# Shaping a minibinder for a flavin reductase family protein

Our target is a flavin reductase family protein from Actinomycetes, possibly a single domain of it: MRRYPSGVTIVTMYSETGPVGFTASSFASISLDPPLVSFNIAHTSSSIRALHAADSLVIHFLGEHQQHLAQRFARAAHERFSDRSLWTRLDSGEPVLHGTPMWLRVIVDRLIPIGDHTLVIGLVTRVHTQAADEPAIAPLLYHDGRYHRPTPLED

Our starting design is an 89-residue minibinder: HVQYELISPEEYQRIQRRAFREAVRIVRRDRRRRGGDNYYDLEGDNEDDEDKLPKSLEFDVKQNKSLLKAALLLIAALSPAALYRPIPQ

In silico complex, binder last:
Amino acid sequence: MRRYPSGVTIVTMYSETGPVGFTASSFASISLDPPLVSFNIAHTSSSIRALHAADSLVIHFLGEHQQHLAQRFARAAHERFSDRSLWTRLDSGEPVLHGTPMWLRVIVDRLIPIGDHTLVIGLVTRVHTQAADEPAIAPLLYHDGRYHRPTPLED
Amino acid sequence: HVQYELISPEEYQRIQRRAFREAVRIVRRDRRRRGGDNYYDLEGDNEDDEDKLPKSLEFDVKQNKSLLKAALLLIAALSPAALYRPIPQ
């Protein structure tokens, strides 16, 4: 059991049938050199086939005000990309969601089946981040089935 | 054994700004040295004023040690672990 909340991410990739993506709260940085990151995907996920076929993907870090985006990519798959104002494609093909504090483009390094999930290992090849000259955006957190933001002492 | 607490909003703002500024410095230096042989996108960058930061920073890592450092600084600053500090026992 983790001692503190997990950061919320959205993983996206492009398949032969179109854009695919899902919300993940299992992101971890696991190696510095080479720069490897990981996340889990359930074998029952609607995205599992696209994930197995993808060579590369994008991992988006969500800010504290983006709970609705996290919920969108946790609901029925057919609604995830229906709003074209939310996303665009990289020249390399992957869908990228607008407005997130940071995203990483990764190449799939390894897929490791573990029980009813697969652990995905990715090599970071591109970083995109927004400037911190606006008020800093704290990460959206997930703990015990609930989304949280770091809360100020007073509203 | 160690308990953690959430840092203040002002503190994580400082952490994120510091990481972004340092990553920009690294990417600018690498771009100068390599003459654009790698992918860089620094939206709104002002080459005449290095104290002015771009609106966004995007770059390919390509296992270059300096760009790797920039990537790791940004990932660490946005990691949930960066939001916590140990509580003294």

Let's walk around the site. The binder's third strand, residues 55 to 60, and the loop residue after it run alongside target residues T125 to A131, backbone hydrogen-bonded to backbone. The binder's first helix follows the target from T129 into the loop around A136. Its second helix covers target L32, P35, M102 and L104.

Every structure and outcome here is computed, with no experimental measurement behind it. Each candidate is made from the best design so far, the incumbent, and compared with it. Mutations always refer to the binder.

## The paired strands and their flanks

We begin with F59W; binding to the target drops sharply, per the model. Like phenylalanine, tryptophan at this third-strand position rests against target V127 and pairs with its backbone. Nearby, however, binder E58 loses its hydrogen bond to target H128, while binder L6 and Y39 leave target P150 and R126. The larger ring may nudge the binder out of place, at a cost that new contacts with target M102 and S6 do not cover.

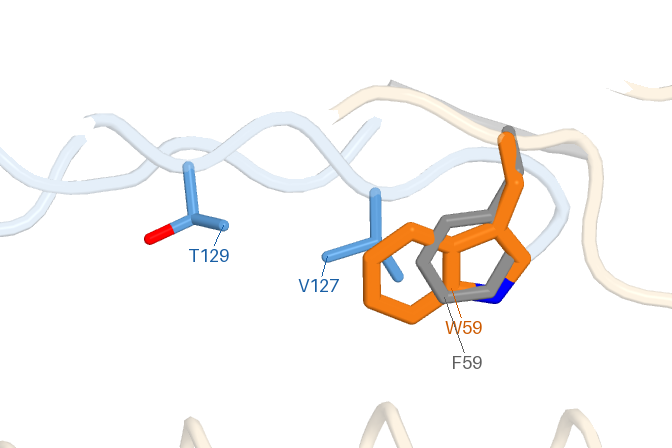
F59W beside target V127 and T129, with the old side chain gray, the new one orange and target residues blue. Here and below, any dashes link polar atoms that lie close in one sampled model; a bond that most other predictions lack is treated as absent in the text.

In the F20N variant, predicted recognition of the target is far poorer than in the incumbent. F20 reaches from the first helix to lie across target T129, Q130 and A131. With asparagine, the binder cannot be placed reliably, so we have no new contacts to read. A small polar amide probably cannot replace the broad face of a ring.

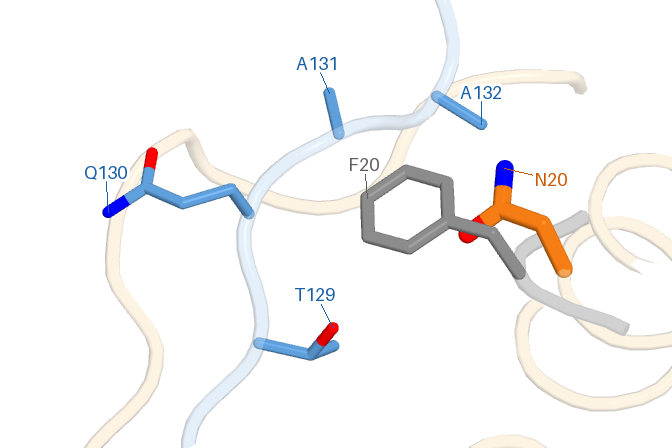
F20N laid onto the earlier design's pose, near target T129, Q130 and A131.

Now V61Y, and its predicted consequence for complex formation: a large loss. V61, just past the third strand, nestles against target T125 and hydrogen-bonds to its backbone. The tyrosine variant has no dependable pose. Perhaps this corner has room for a compact side chain and little more.

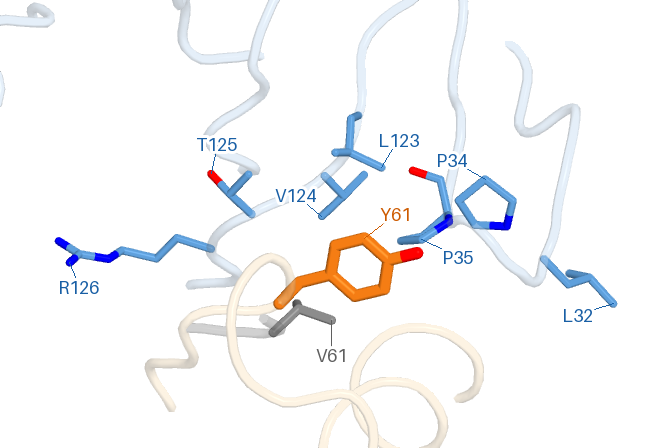
V61Y laid onto the earlier design's pose, near target L32, P35 and T125.

We try Y12I, F59W and L72Y together; modelled binding falls steeply. Each position keeps its target partner: A138 for residue 12 in the first helix, V127 for residue 59, and L32 for residue 72 in the second helix. As with F59W alone, binder Y39 leaves target R126. That mutation could account for the loss, so we learn little about its companions.

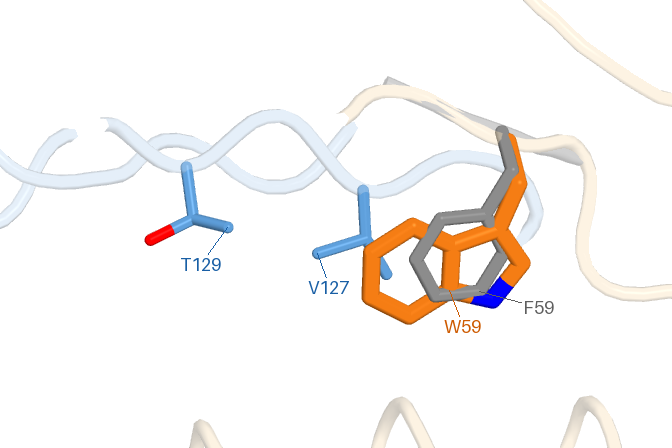
F59W in the triple variant, with target V127 and T129.

In the variant carrying F59L, V61K and L78Q, computed recognition is much poorer. The binder shifts. Its residue 59 now pairs with target T125 instead of V127, and K61 has no lasting partner. On the second helix, Q78 meets target F61 and P101 as well as leucine's partner M102, while binder F20 slips off target T129 and Q130. The altered strand pairing is a plausible cause, though we cannot blame any one mutation.

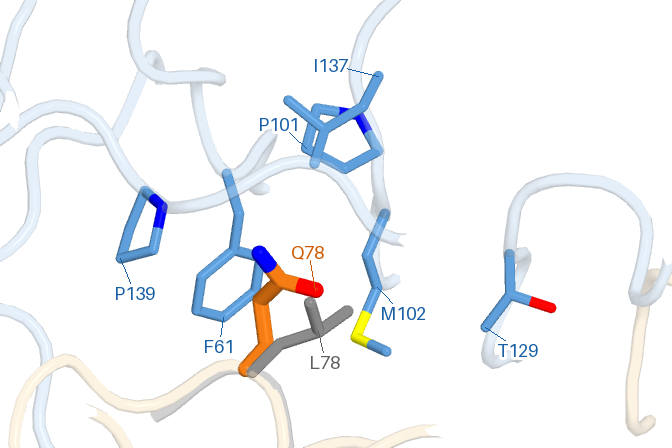
L78Q among target F61, P101 and M102.

Take L57E, and its expected effect on complex formation: a large loss. L57 pairs with the backbone of target T129, whereas the glutamate variant yields no trustworthy placement. Glutamate has the same backbone groups to offer, which suggests that the nonpolar side chain helps hold the strand in position.

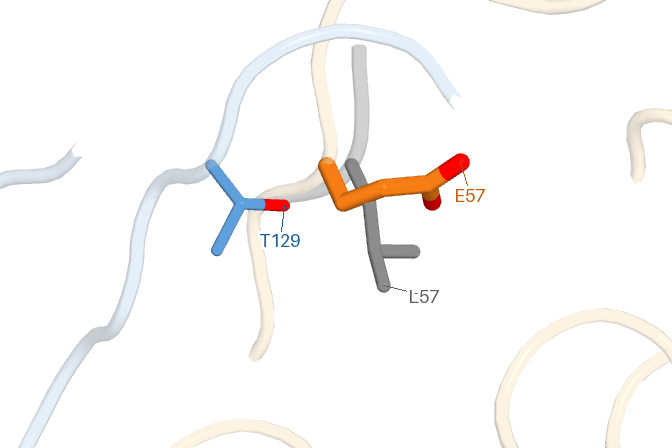
L57E beside target T129.

We try E58Q; binding holds about steady, per the model. Glutamine keeps this strand position against target W103, R126 and H128, and preserves the hydrogen bond to H128. Being neutral, it gives up the salt bridge to R126. Shape and hydrogen bonding seem to matter more here than negative charge. The starting design remains our incumbent.

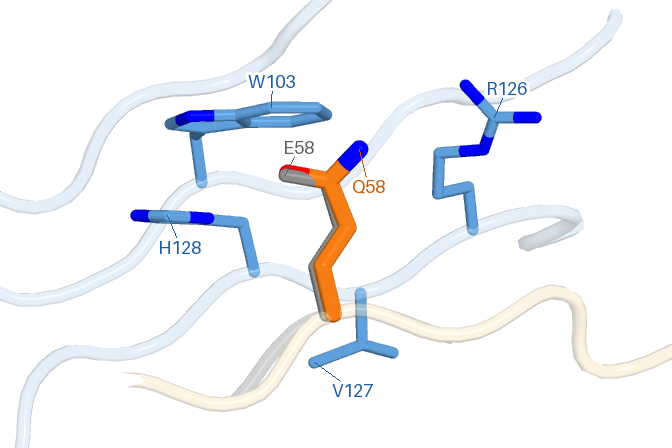
E58Q with target W103, R126 and H128.

## Loops at the rim

In the Q63N variant, predicted recognition is improved over the incumbent. This shortens a side chain in the loop after the third strand, and neither version stays in contact with the target. Elsewhere, binder Q13 gains a hydrogen bond to the backbone of target D133, but the local contacts do not explain the improvement. We carry N63 forward.

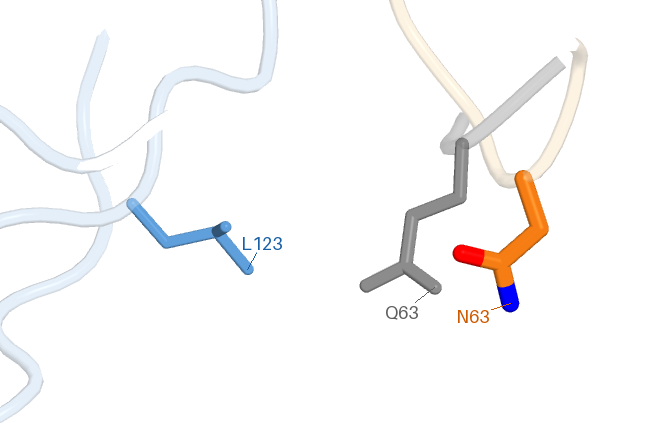
Q63N, shown with target L123.

Next comes V2Y, and its computed consequence for the complex: essentially no difference. Valine, near the binder's amino terminus, has no regular target partner, and tyrosine only grazes target R3. Such a glancing contact probably adds little, and we keep valine.

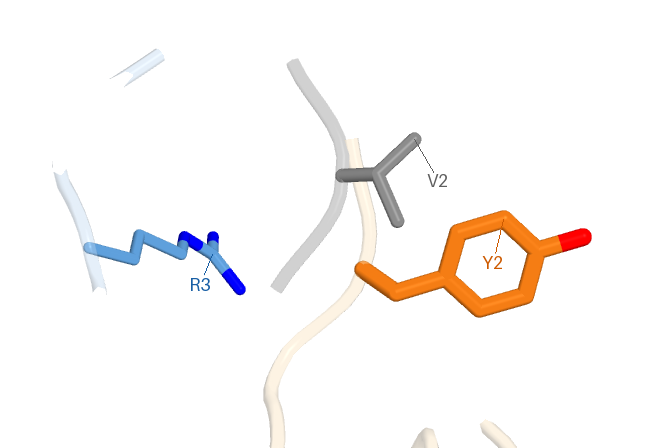
V2Y near target R3.

## The helices and the adjoining strand

We try L78M; binding rises, per the model. Leucine on the second helix contacts target M102, while methionine also reaches F61, P101 and P139. Its longer, flexible chain seems well suited to this nonpolar pocket. Glutamine reached much of the same pocket earlier, but with a polar tip and alongside other mutations. Binder I75, P80 and A81 also gain contacts, with target F27, L141 and Y4 respectively. M78 joins the incumbent.

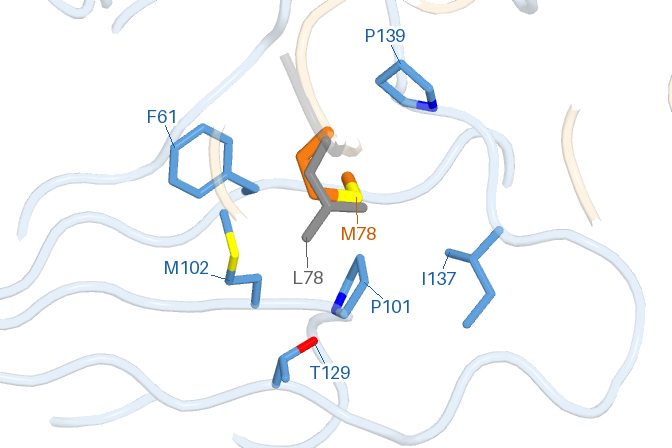
L78M among target F61, P101, M102 and P139.

In the F20Y variant, expected recognition is about equal to the incumbent's. Tyrosine covers target T129, Q130 and A131 just as phenylalanine does. Set beside the asparagine result, this suggests that the ring does the work and the hydroxyl is simply tolerated. The incumbent stands.

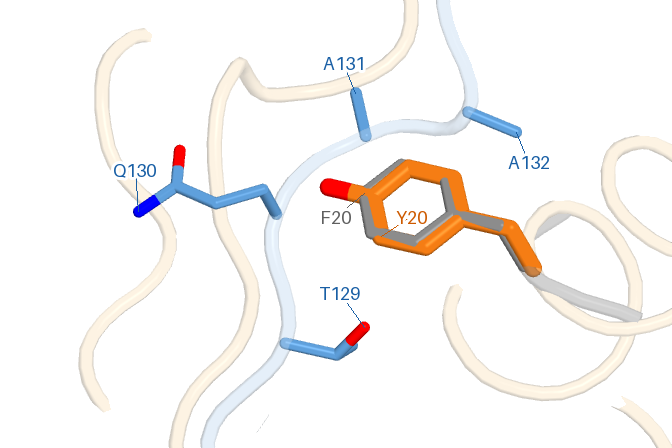
F20Y beside target T129, Q130 and A131.

Consider L57G, and its predicted consequence for complex formation: a large loss. In the incumbent, L57 both leans on target T129 and pairs with its backbone. With glycine, the binder's position becomes uncertain. Glycine removes the side chain and makes the backbone more flexible; since glutamate also fares badly, the shared problem is probably the loss of leucine's nonpolar bulk.

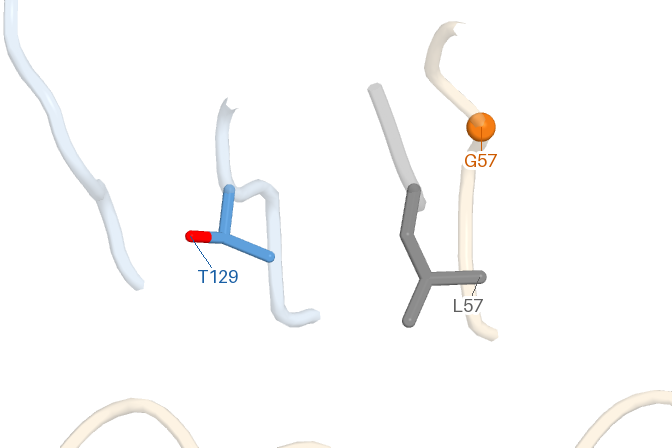
L57G laid onto the earlier design's pose, beside target T129.

We try Q16R, F20Y and L68Q together; modelled binding rises. On the first helix, R16 keeps glutamine's hydrogen bond to the backbone of target I137, and its longer chain also lies against A136. Y20 retains the ring's contacts. On the second helix, Q68 stays with target P35 but leaves D33. Binder Q13 adds hydrogen bonds to the target backbone at A132 and A136.

A closer hold on that target loop may explain the gain. F20Y alone made little difference, and neither of the other mutations is isolated, so the credit goes to the set. All three enter the incumbent.

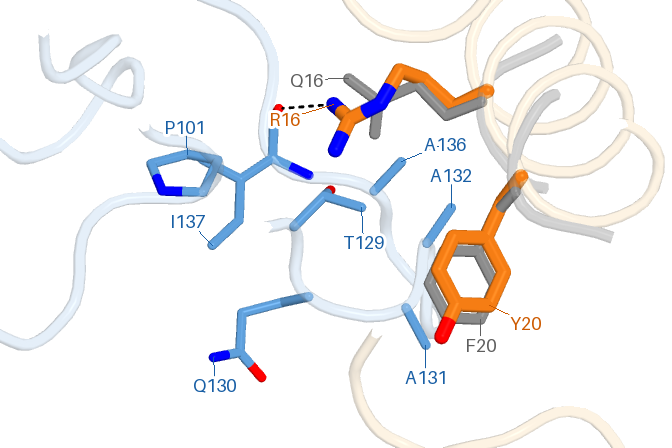
F20Y and Q16R along target T129, Q130, A131, A136 and I137.

In the I75L variant, computed recognition roughly matches the incumbent's. Isoleucine on the second helix touches target F27 and L104, and leucine adds F61 and M102. Meanwhile, binder K65 loses its salt bridge to target D33, and binder P80 leaves target S6. These changes may offset one another, with either nonpolar side chain suiting the patch. We keep I75.

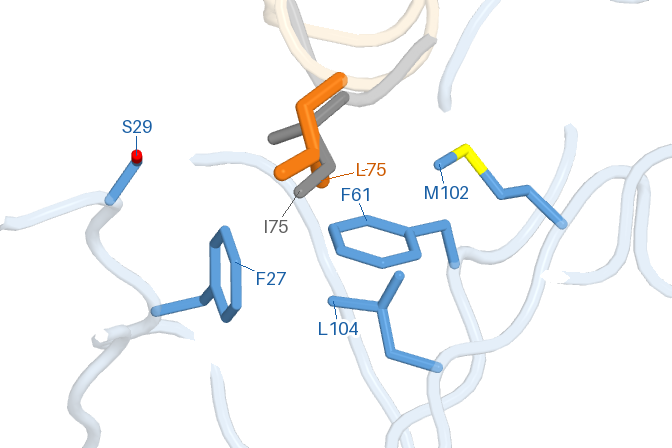
I75L among target F27, F61, M102 and L104.

Now Q13L, E58K and I75R, and their joint predicted effect on complex formation: a large loss. L13 touches target E134 but cannot make glutamine's hydrogen bonds to the backbone of A132, D133 and A136. K58 keeps its neighbours, yet loses the hydrogen bond to target H128 and replaces the salt bridge to R126 with a like charge. R75 hydrogen-bonds to target S29, but brings a charge among nonpolar V37, M102 and L104. Any of these could hurt, and this candidate cannot separate them.

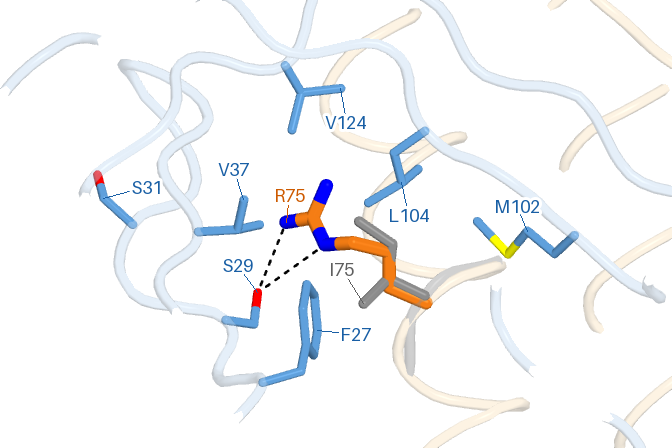
I75R with target S29, V37, M102 and L104.

## The outer contacts

We try Q68M; predicted binding stays about level. Glutamine on the second helix contacts target P35, and methionine also reaches D33, as the original leucine did. The position seems to accept both polar and nonpolar side chains. Q68 stays.

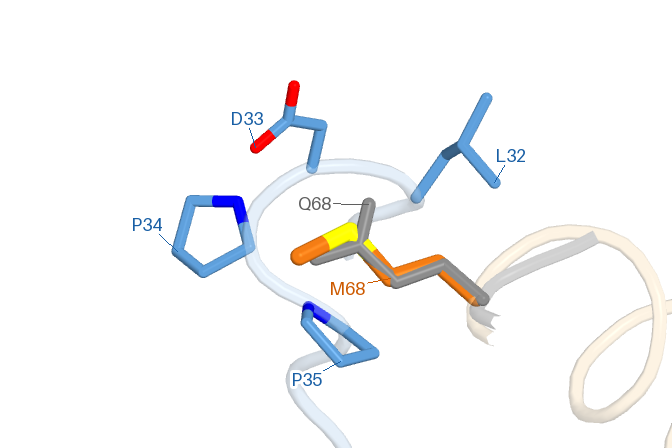
Q68M beside target D33 and P35.

In the Y4E variant, modelled recognition is about equal to the incumbent's. The binder's tyrosine, on its first strand, lies against target R3 and the target's own Y4. Glutamate gives up R3, but stays against target Y4 and adds a hydrogen bond to it. That looks like an even trade, and the mutation is not kept.

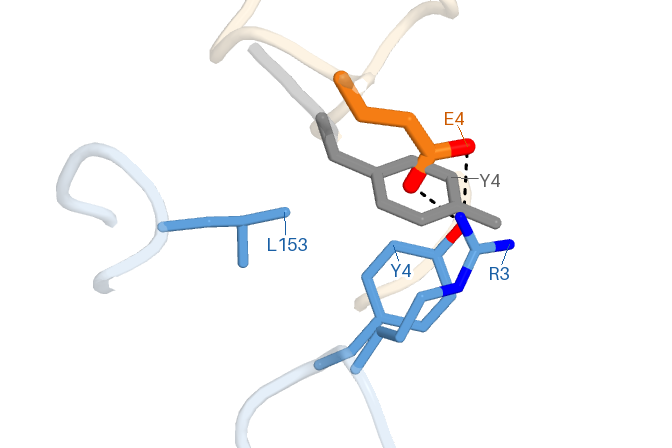
Binder mutation Y4E with target R3, Y4 and L153.

## The whole interface

The best design overall carries Q16R, F20Y, Q63N, L68Q and L78M. It is predicted to bind far better than the starting design, and its interface is modelled with confidence.

Here is its sequence: HVQYELISPEEYQRIRRRAYREAVRIVRRDRRRRGGDNYYDLEGDNEDDEDKLPKSLEFDVKNNKSLQKAALLLIAAMSPAALYRPIPQ

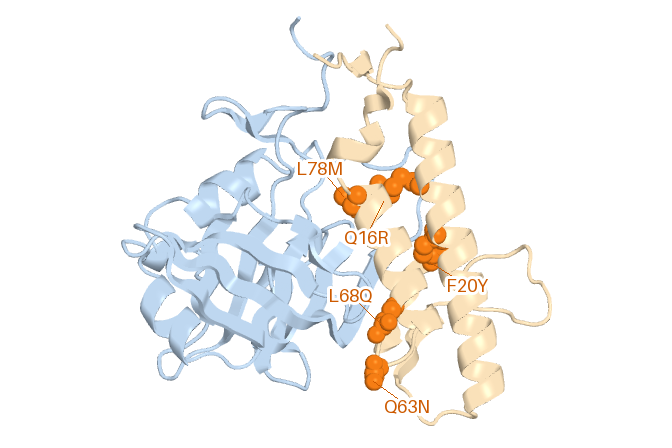
The whole final complex, with the target pale blue, the binder pale orange and side chains that differ from the start as orange spheres.

So what does this target want? The predictions favor a binder strand paired along target T125 to A131, with nonpolar leucine at 57, phenylalanine at 59 and compact valine at 61. Binder position 58 can be glutamate or glutamine, either of which hydrogen-bonds to target H128.

On the first helix, they favor an aromatic ring at 20 and, more tentatively, side chains at 13 and 16 that donate hydrogen bonds to the target's loop backbone. On the second, they favor methionine at 78 for the pocket around target F61 and M102, with isoleucine or leucine at 75. Asparagine is preferred to glutamine at 63 for reasons that remain unclear, while binder positions 2, 4 and 68 appear forgiving.

The predictions argue against tryptophan at 59, tyrosine at 61, glutamate or glycine at 57, and asparagine at 20. Positive charge at 58 or 75 and leucine at 13 are also suspect, although that evidence comes only from their combination.